# Exploring a minibinder for a Pseudodesulfovibrio thiamine-binding protein domain-containing protein

Target sequence, possibly one domain of the protein: MSVVVQFSIFPLHATGSLAPYVARAVEVVRASGLPFQLGPMGTVVEGEWGEVMAVINACYRELEPDFDRIYVSFTADSRRGRQDGMASKVASVLGQTRDKS

Starting binder, 89 residues: SSETRRIAREFLRDAGRARAEGGPGAFDFLVDAILLTRKALREGDLDFLRVFAAALEEERDRSSDPNVVAVGTAVARQVRRALENHARQ

Predicted complex (target, then binder):
Amino acid sequence: MSVVVQFSIFPLHATGSLAPYVARAVEVVRASGLPFQLGPMGTVVEGEWGEVMAVINACYRELEPDFDRIYVSFTADSRRGRQDGMASKVASVLGQTRDKS
Amino acid sequence: SSETRRIAREFLRDAGRARAEGGPGAFDFLVDAILLTRKALREGDLDFLRVFAAALEEERDRSSDPNVVAVGTAVARQVRRALENHARQ
């Protein structure tokens, strides 16, 4: 089962730019090893359900010690039999199809 | 280093046990692995990650416990993919 999740995470009531906090979350996503895409509306990650939920959880754990309120939103699209869902979308932009197993 | 290999063996033992027992903590090892990987990447300690992944694979290959095999396979793959992502920046 392939799951594509788009999510956003950031602290509430922080002053100034959110960019440093978003960058911390992106580094957690990068450390997960999962295929991902940064976008203006959030971050897209693809994997098995447990994997994508672990990424969101890890992002929360990364920020949670430093803030009293954290906003998390996500939407998920789960599809049986799909592989390379996000890679296929990226390949369309770059003119290449990613590995399909 | 021998300390990194010890860390990998302990990680795998604890996570394999948690997976075998089930319950709400059964998949915490994925979260822990991601955060450990993030810390090492932030500190530039790529050698730690390479040795850690290799040690997990070695222990996986020696084990007949399917929970240890599953955890070792999943985490070593995650760490190696993270190293690949890091190298492409």

The target site spans two helical stretches, Arg24 to Ser32 and Gly50 to Glu62, and the loop at Gly33. Small nonpolar residues such as Val28, Ala31, Ala54 and Ala58 lie among charged neighbours. Binder helix 2 crosses both stretches, while helix 4 and the tail meet target Arg30 through Gly33.

All structures and binding effects here are computed, and none has been tested experimentally. Each variant carries substitutions in the binder and is made from, and compared with, the best design so far, called the reference.

## The nonpolar patch and its surroundings

Q: What do A18R and R19F in helix 1 do together with F27E in helix 2? None of the original residues keeps steady contact with the target.

A: Predicted affinity rises, and this variant becomes the reference. Binder Arg18 and Phe19 make no lasting contact, the new Glu27 only grazes target Gly50, and binder Gln89 gains a hydrogen bond to target Arg30. These contacts do not clearly explain the gain, and no single substitution can be credited.

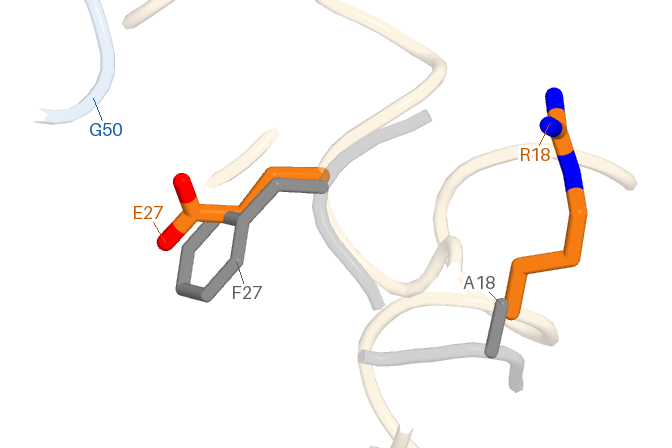
F27E and A18R with target Gly50, showing old side chains in gray, new ones in orange and target residues in blue. Dashes in these pictures mark polar contacts in a single prediction; the text goes by what most predictions agree on, which may be fewer bonds.

Q: How do L30H, R81H and Q89K fare? Binder Leu30 in helix 2 rests against target Ala54, while Arg81 in helix 4 and Gln89 in the tail hydrogen-bond to the target's Gly33 backbone and Arg30, respectively.

A: Predicted affinity holds about steady, so the reference stays. His30 reaches target Gly50, Glu51 and Ala54, and His81 touches Gly33 without the bond. Lys89 pairs with target Glu27 but approaches the like-charged Arg30, and binder Gln78 loses its bond to the target's Ala31 backbone. Gains and losses may cancel.

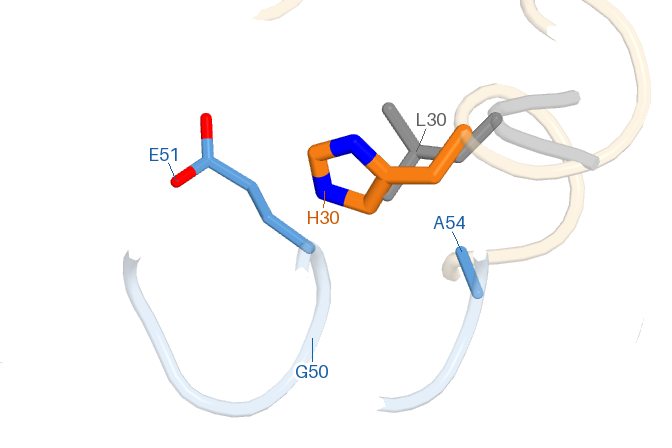
L30H beside target Gly50, Glu51 and Ala54.

Q: What follows from I34L, where binder Ile34 in helix 2 nestles among target Ala31, Ser32, Ala54, Val55 and Ala58?

A: Predicted affinity falls sharply. Leucine touches the same residues, but binder Leu30 loses target Ala54, and binder Gln78 loses its hold on Ala31 and Ser32. A new salt bridge from binder Arg81 to target Glu51 does not compensate. Leucine branches farther from the backbone than isoleucine, which probably changes how the helices seat.

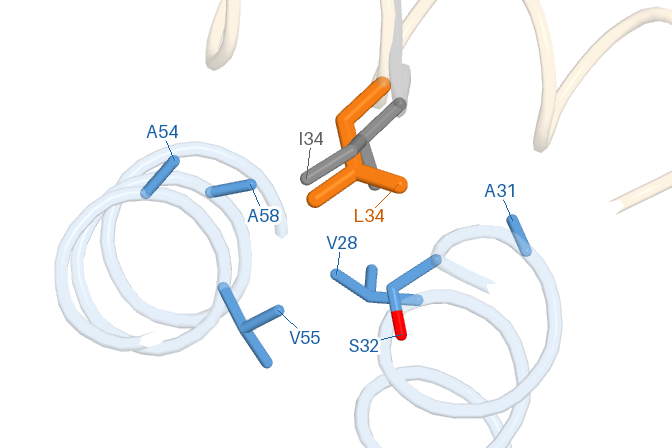
I34L among target Val28, Ala31, Ser32, Ala54, Val55 and Ala58.

Q: What does D45N do in a binder loop, where Asp45 has no stable target contact?

A: There is little change in predicted affinity, and the reference stands. Asn45 also stays clear of the target, so this charge seems unimportant. Binder Gln89 loses its hydrogen bond to target Arg30 at no evident cost.

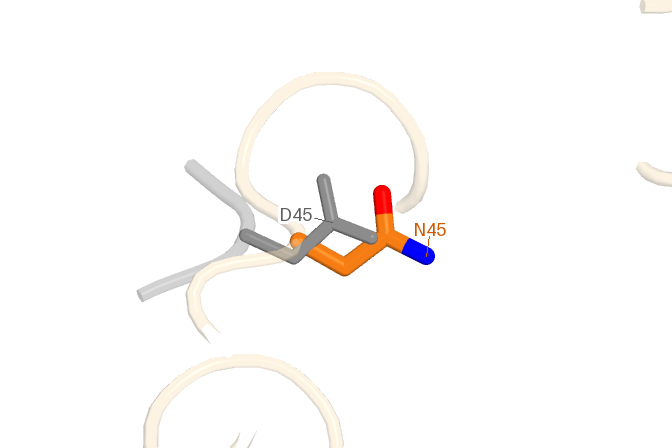
D45N, with no target residue near enough to draw.

## The rim and the loop at target Gly33

Q: What happens with L41F, N85V and Q89E? Binder Leu41 in helix 2 touches target Ala31, Asn85 in helix 4 bonds to the backbone of target Arg30, and Gln89 also bonds to that arginine.

A: Predicted affinity stays roughly level, and the substitutions are not kept. Phe41 still meets Ala31, Val85 trades the hydrogen bond for packing against target Arg30 and Gly33, and Glu89 forms a salt bridge with Arg30. This edge appears to accept alternative contacts.

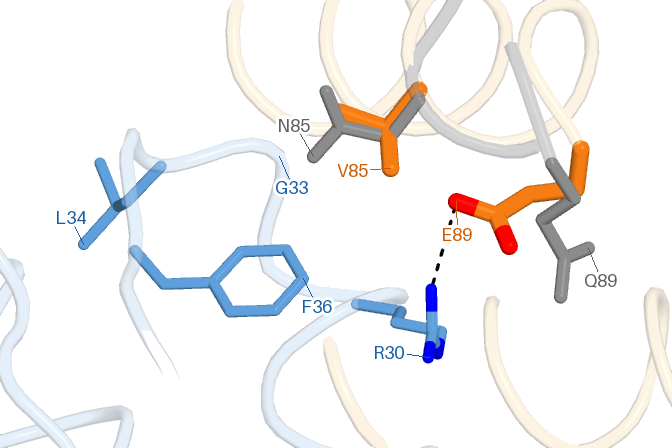
N85V and Q89E near target Arg30, Gly33, Leu34 and Phe36.

Q: How do E27Y, R38K and Q78V compare? Binder Glu27 grazes target Gly50. Arg38 in helix 2 lies against target Val28 and forms salt bridges with target Glu27 and Glu62, near Arg24. Gln78 in helix 4 bonds to the target's Ala31 backbone and touches Ser32.

A: The result is a large fall in predicted affinity. Tyr27 contacts Gly50 and Lys38 keeps both salt bridges, but Val78 retains only the Ser32 contact, and binder Asn85 and Gln89 lose their bonds to target Arg30. Valine's side chain cannot hydrogen-bond, so a loosened helix 4 is plausible, though no substitution is isolated.

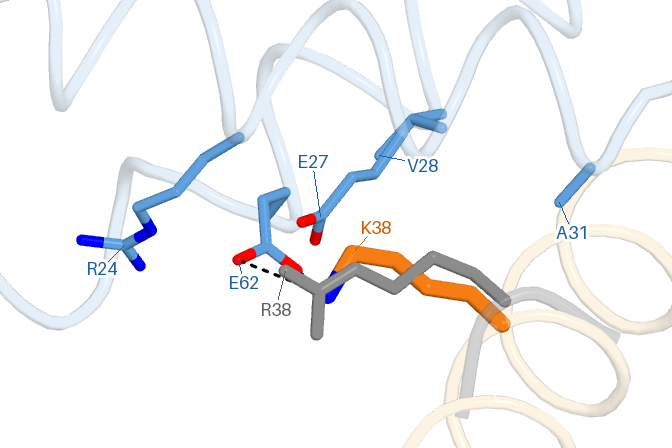
R38K with target Arg24, Glu27, Val28, Ala31 and Glu62.

Q: What comes of R42E, Q78Y and A82G? Binder Arg42 in helix 2 pairs with target Glu27, while in helix 4 Gln78 bonds to target Ala31 and Ala82 sits against it.

A: Predicted affinity falls steeply. The binder cannot be placed reliably, so its new contacts are unknown. Charge repulsion at position 42, bulk at 78 and a helix-weakening glycine at 82 could each contribute.

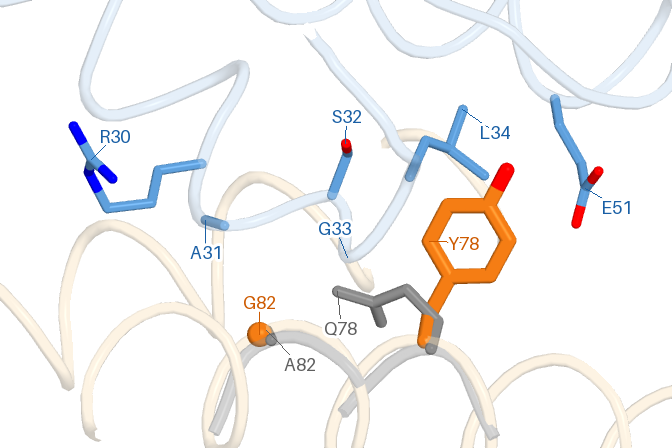
Q78Y and A82G laid onto the reference pose, near target Arg30 through Leu34 and Glu51.

Q: What is the effect of L30D, which replaces the binder leucine resting on target Ala54?

A: Predicted affinity falls. Asp30 still touches Ala54, but it brings a negative charge near target Glu51, and repulsion is a likely cause.

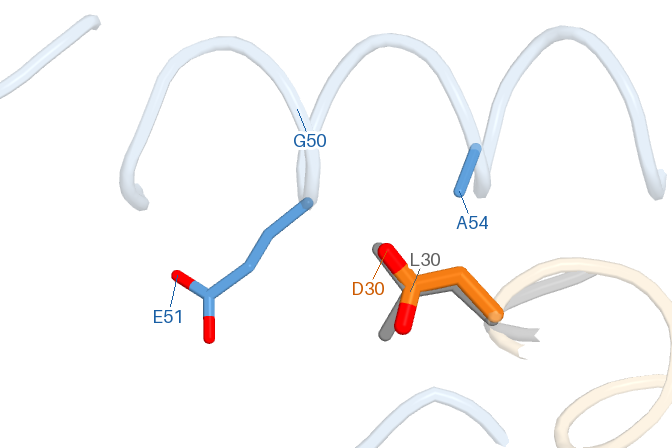
L30D beside target Gly50, Glu51 and Ala54.

Q: What about Q78E, R81K and Q89F? The original binder residues hydrogen-bond to the target's Ala31 backbone, Gly33 backbone and Arg30, respectively.

A: Predicted affinity falls a long way, and no dependable bound arrangement emerges. Disturbing this row of hydrogen bonds may be responsible, but the variant cannot separate the substitutions.

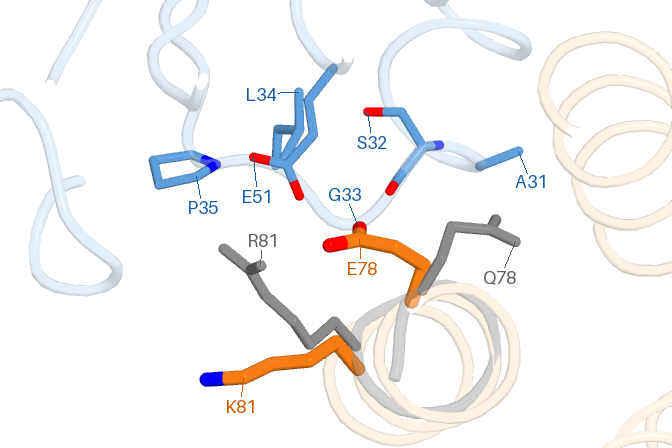
R81K and Q78E laid onto the reference pose, near target Ala31 through Pro35 and Glu51.

Q: How do Q78H, R81P and Q89H fare, replacing the same partners of target Ala31, Gly33 and Arg30?

A: Here too predicted affinity falls heavily, with the binder's placement uncertain. Proline probably distorts helix 4, and histidine may not reproduce glutamine's bonding geometry.

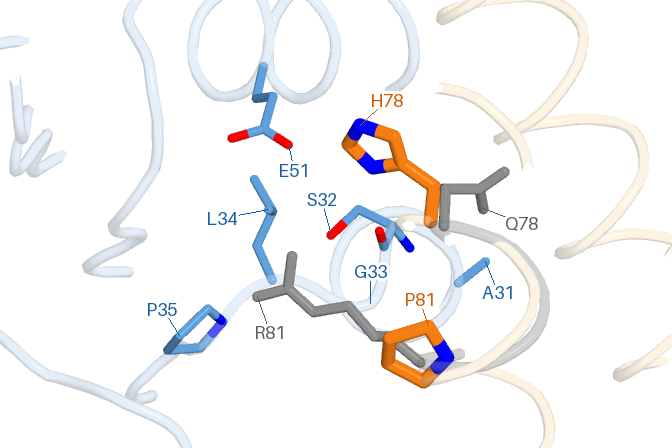
Q78H and R81P laid onto the reference pose, near target Ala31 through Pro35 and Glu51.

Q: What does L30K do where binder Leu30 meets target Ala54?

A: Predicted affinity rises, making this the new reference. Lys30 only brushes target Gly50, Glu51 and Ala54, and binder Ile34 loses contact with target Ala31, so tighter packing is an unlikely explanation. Given the loss with aspartate, attraction toward Glu51 is plausible, although Lys30 forms no salt bridge.

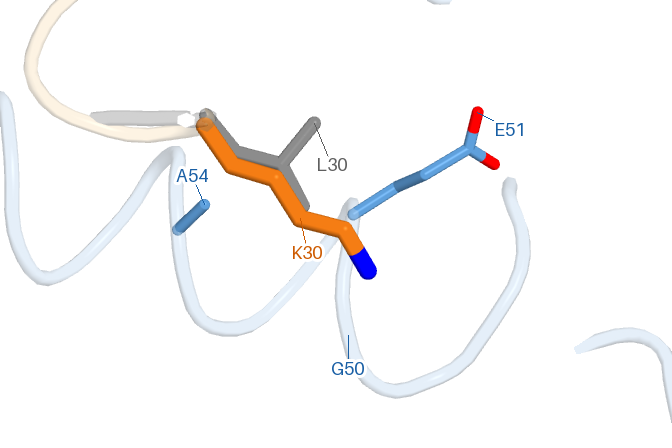
L30K beside target Gly50, Glu51 and Ala54.

## The contact faces of helices 2 and 4

Q: What happens with R38H? In this reference, binder Arg38 lies against target Glu27 and Val28, pairs with Glu62 and sits near the like-charged Arg24.

A: Predicted affinity is essentially unchanged, and arginine stays. His38 keeps the packing and hydrogen-bonds to Glu62, while binder Val31 and Asp32 gain contacts with target Arg61. A salt bridge from position 38 therefore seems dispensable.

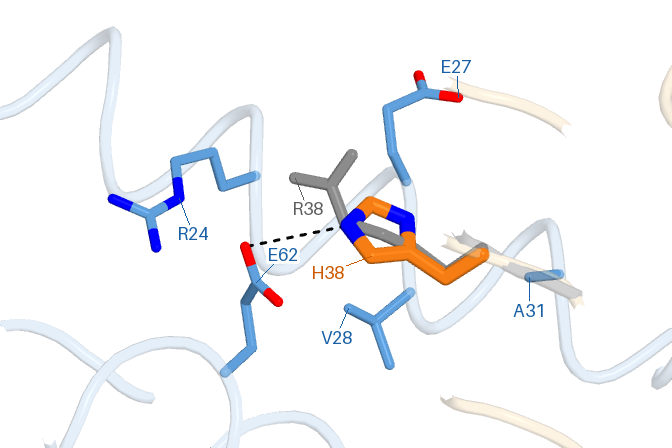
R38H with target Arg24, Glu27, Val28, Ala31 and Glu62.

Q: What does Q78E do alone, where binder Gln78 touches target Ser32 and bonds to the Ala31 backbone?

A: Predicted affinity falls drastically, leaving no trustworthy model of the complex. Glutamate has nearly glutamine's shape, but it is charged and cannot donate a hydrogen bond to a backbone carbonyl. Burying that unpartnered charge is probably costly, and this substitution could suffice to explain the earlier variant containing it.

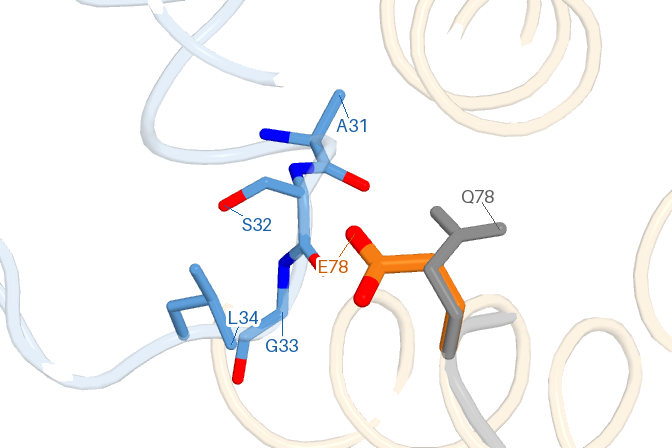
Q78E laid onto the reference pose, near target Ala31, Ser32, Gly33 and Leu34.

Q: How do D32E, R38L and R81A compare? Binder Asp32 in helix 2 skims target Arg61, Arg38 meets target Glu27, Val28 and Glu62, and Arg81 bonds to the target's Gly33 backbone.

A: Predicted affinity hardly moves, and the reference is retained. Glu32 has no steady partner, Leu38 touches only target Glu27, and Ala81 still meets Gly33. Binder Arg42 now pairs with target Glu27, near Arg24, which may offset the lost interactions.

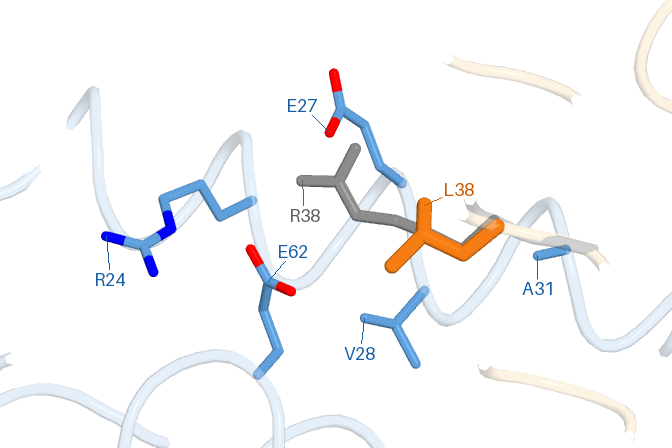
R38L with target Arg24, Glu27, Val28, Ala31 and Glu62.

Q: What follows from R81D, A82N and Q89M? Binder Arg81 bonds to target Gly33, Ala82 lies against target Ala31, and Gln89 bonds to target Arg30.

A: A steep fall in predicted affinity follows, with no reliable placement. Positions 81 and 89 have tolerated other residues, so crowding by Asn82 is a reasonable suspect, but the negative charge at 81 could also matter.

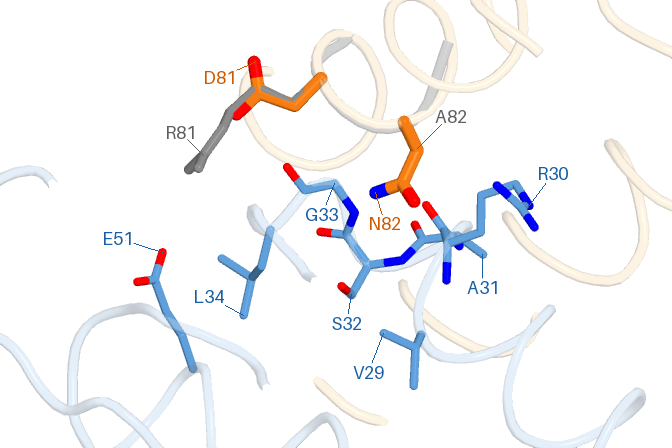
A82N and R81D laid onto the reference pose, near target Val29 through Leu34 and Glu51.

Q: What is the effect of I34Y, where binder Ile34 contacts target Ser32, Ala54, Val55 and Ala58?

A: Predicted affinity falls greatly. Tyr34 keeps those neighbours and adds a hydrogen bond to the target's Glu51 backbone, so the contacts alone do not explain the loss. As with leucine, a poorer match in shape is likely.

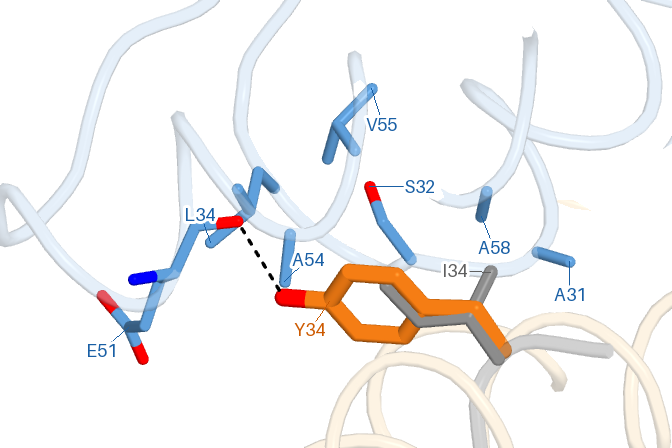
I34Y among target Ala31, Ser32, Leu34, Glu51, Ala54, Val55 and Ala58.

Q: What comes of K30S, V31E and R38I in helix 2? Binder Lys30 brushes target Gly50, Glu51 and Ala54, Val31 covers target Ala54, Asn57 and Ala58, and Arg38 pairs with target Glu62.

A: Predicted affinity falls far below the reference. Ser30 makes only glancing contact, Glu31 gains a salt bridge with target Arg61, and Ile38 touches target Glu27, Val28 and Ala31. Binder Gln78 loses its backbone bond. Placing a carboxylate over target alanines and removing the lysine's charge may both hurt, but neither effect is isolated.

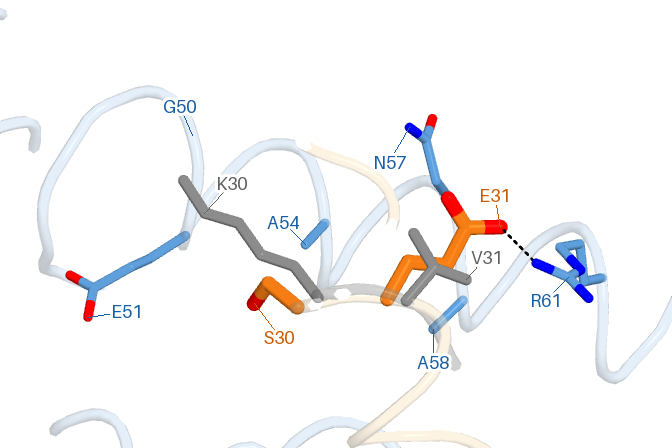
V31E and K30S near target Gly50, Glu51, Ala54, Asn57, Ala58 and Arg61.

Q: How does R38E fare, reversing the charge of the binder residue beside target Glu27, Val28 and Glu62?

A: Predicted affinity falls sharply. The binder shifts position, Glu38 finds no steady contact, and binder Gln89 loses its bond to target Arg30. Since histidine and leucine can be accommodated here, repulsion from the target's glutamates is a likelier cause than the missing arginine.

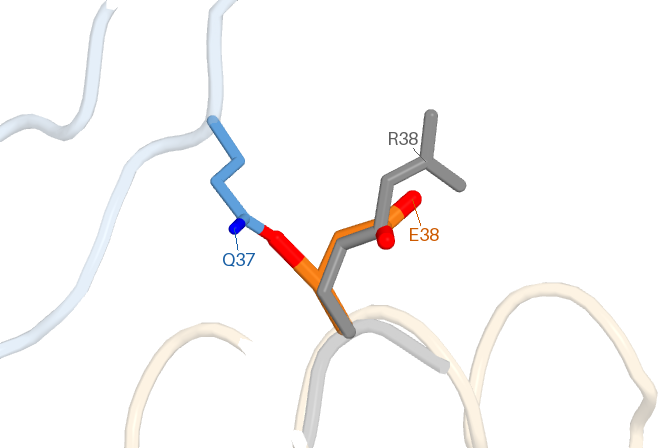
R38E with the reference binder laid onto the new pose, near target Gln37.

## The interface as a whole

The best design carries A18R, R19F, F27E and L30K. Its predicted affinity is far above that of the start, and its interface is modelled with confidence.

Final binder: SSETRRIAREFLRDAGRRFAEGGPGAEDFKVDAILLTRKALREGDLDFLRVFAAALEEERDRSSDPNVVAVGTAVARQVRRALENHARQ

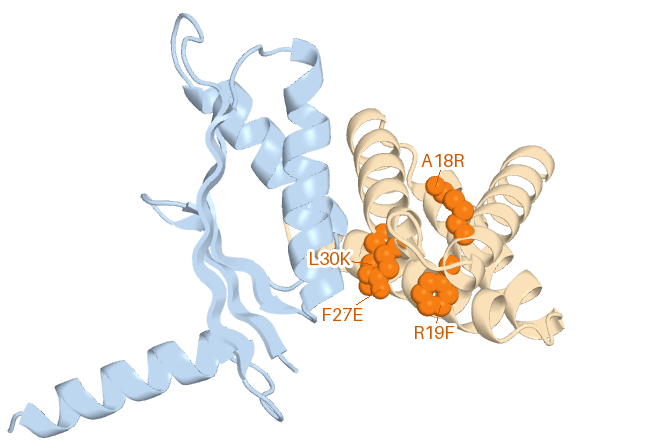
The final complex, with the target pale blue, the binder pale orange and side chains that differ from the start as orange spheres.

The predictions favor a nonpolar face on binder helix 2, centred on Ile34 and flanked by Val31, Leu35, Thr37 and Leu41. Shape appears critical at position 34, where both leucine and tyrosine fare badly. On helix 4 they favor Gln78 against the target's Ala31 and Ser32, since every variant replacing it loses heavily, although only glutamate is tested alone. Keeping Ala82 small and Val31 nonpolar also looks prudent, on evidence from combined substitutions.

Around this core, the predictions favor lysine at binder position 30, near target Glu51, which also pairs with binder Arg77 in the final model. Position 38 accepts arginine or histidine, and positions 41, 81, 85 and 89 allow some variety. They disfavor acidic residues at binder positions 30 and 38, near the target's glutamates, and at 78, against its backbone.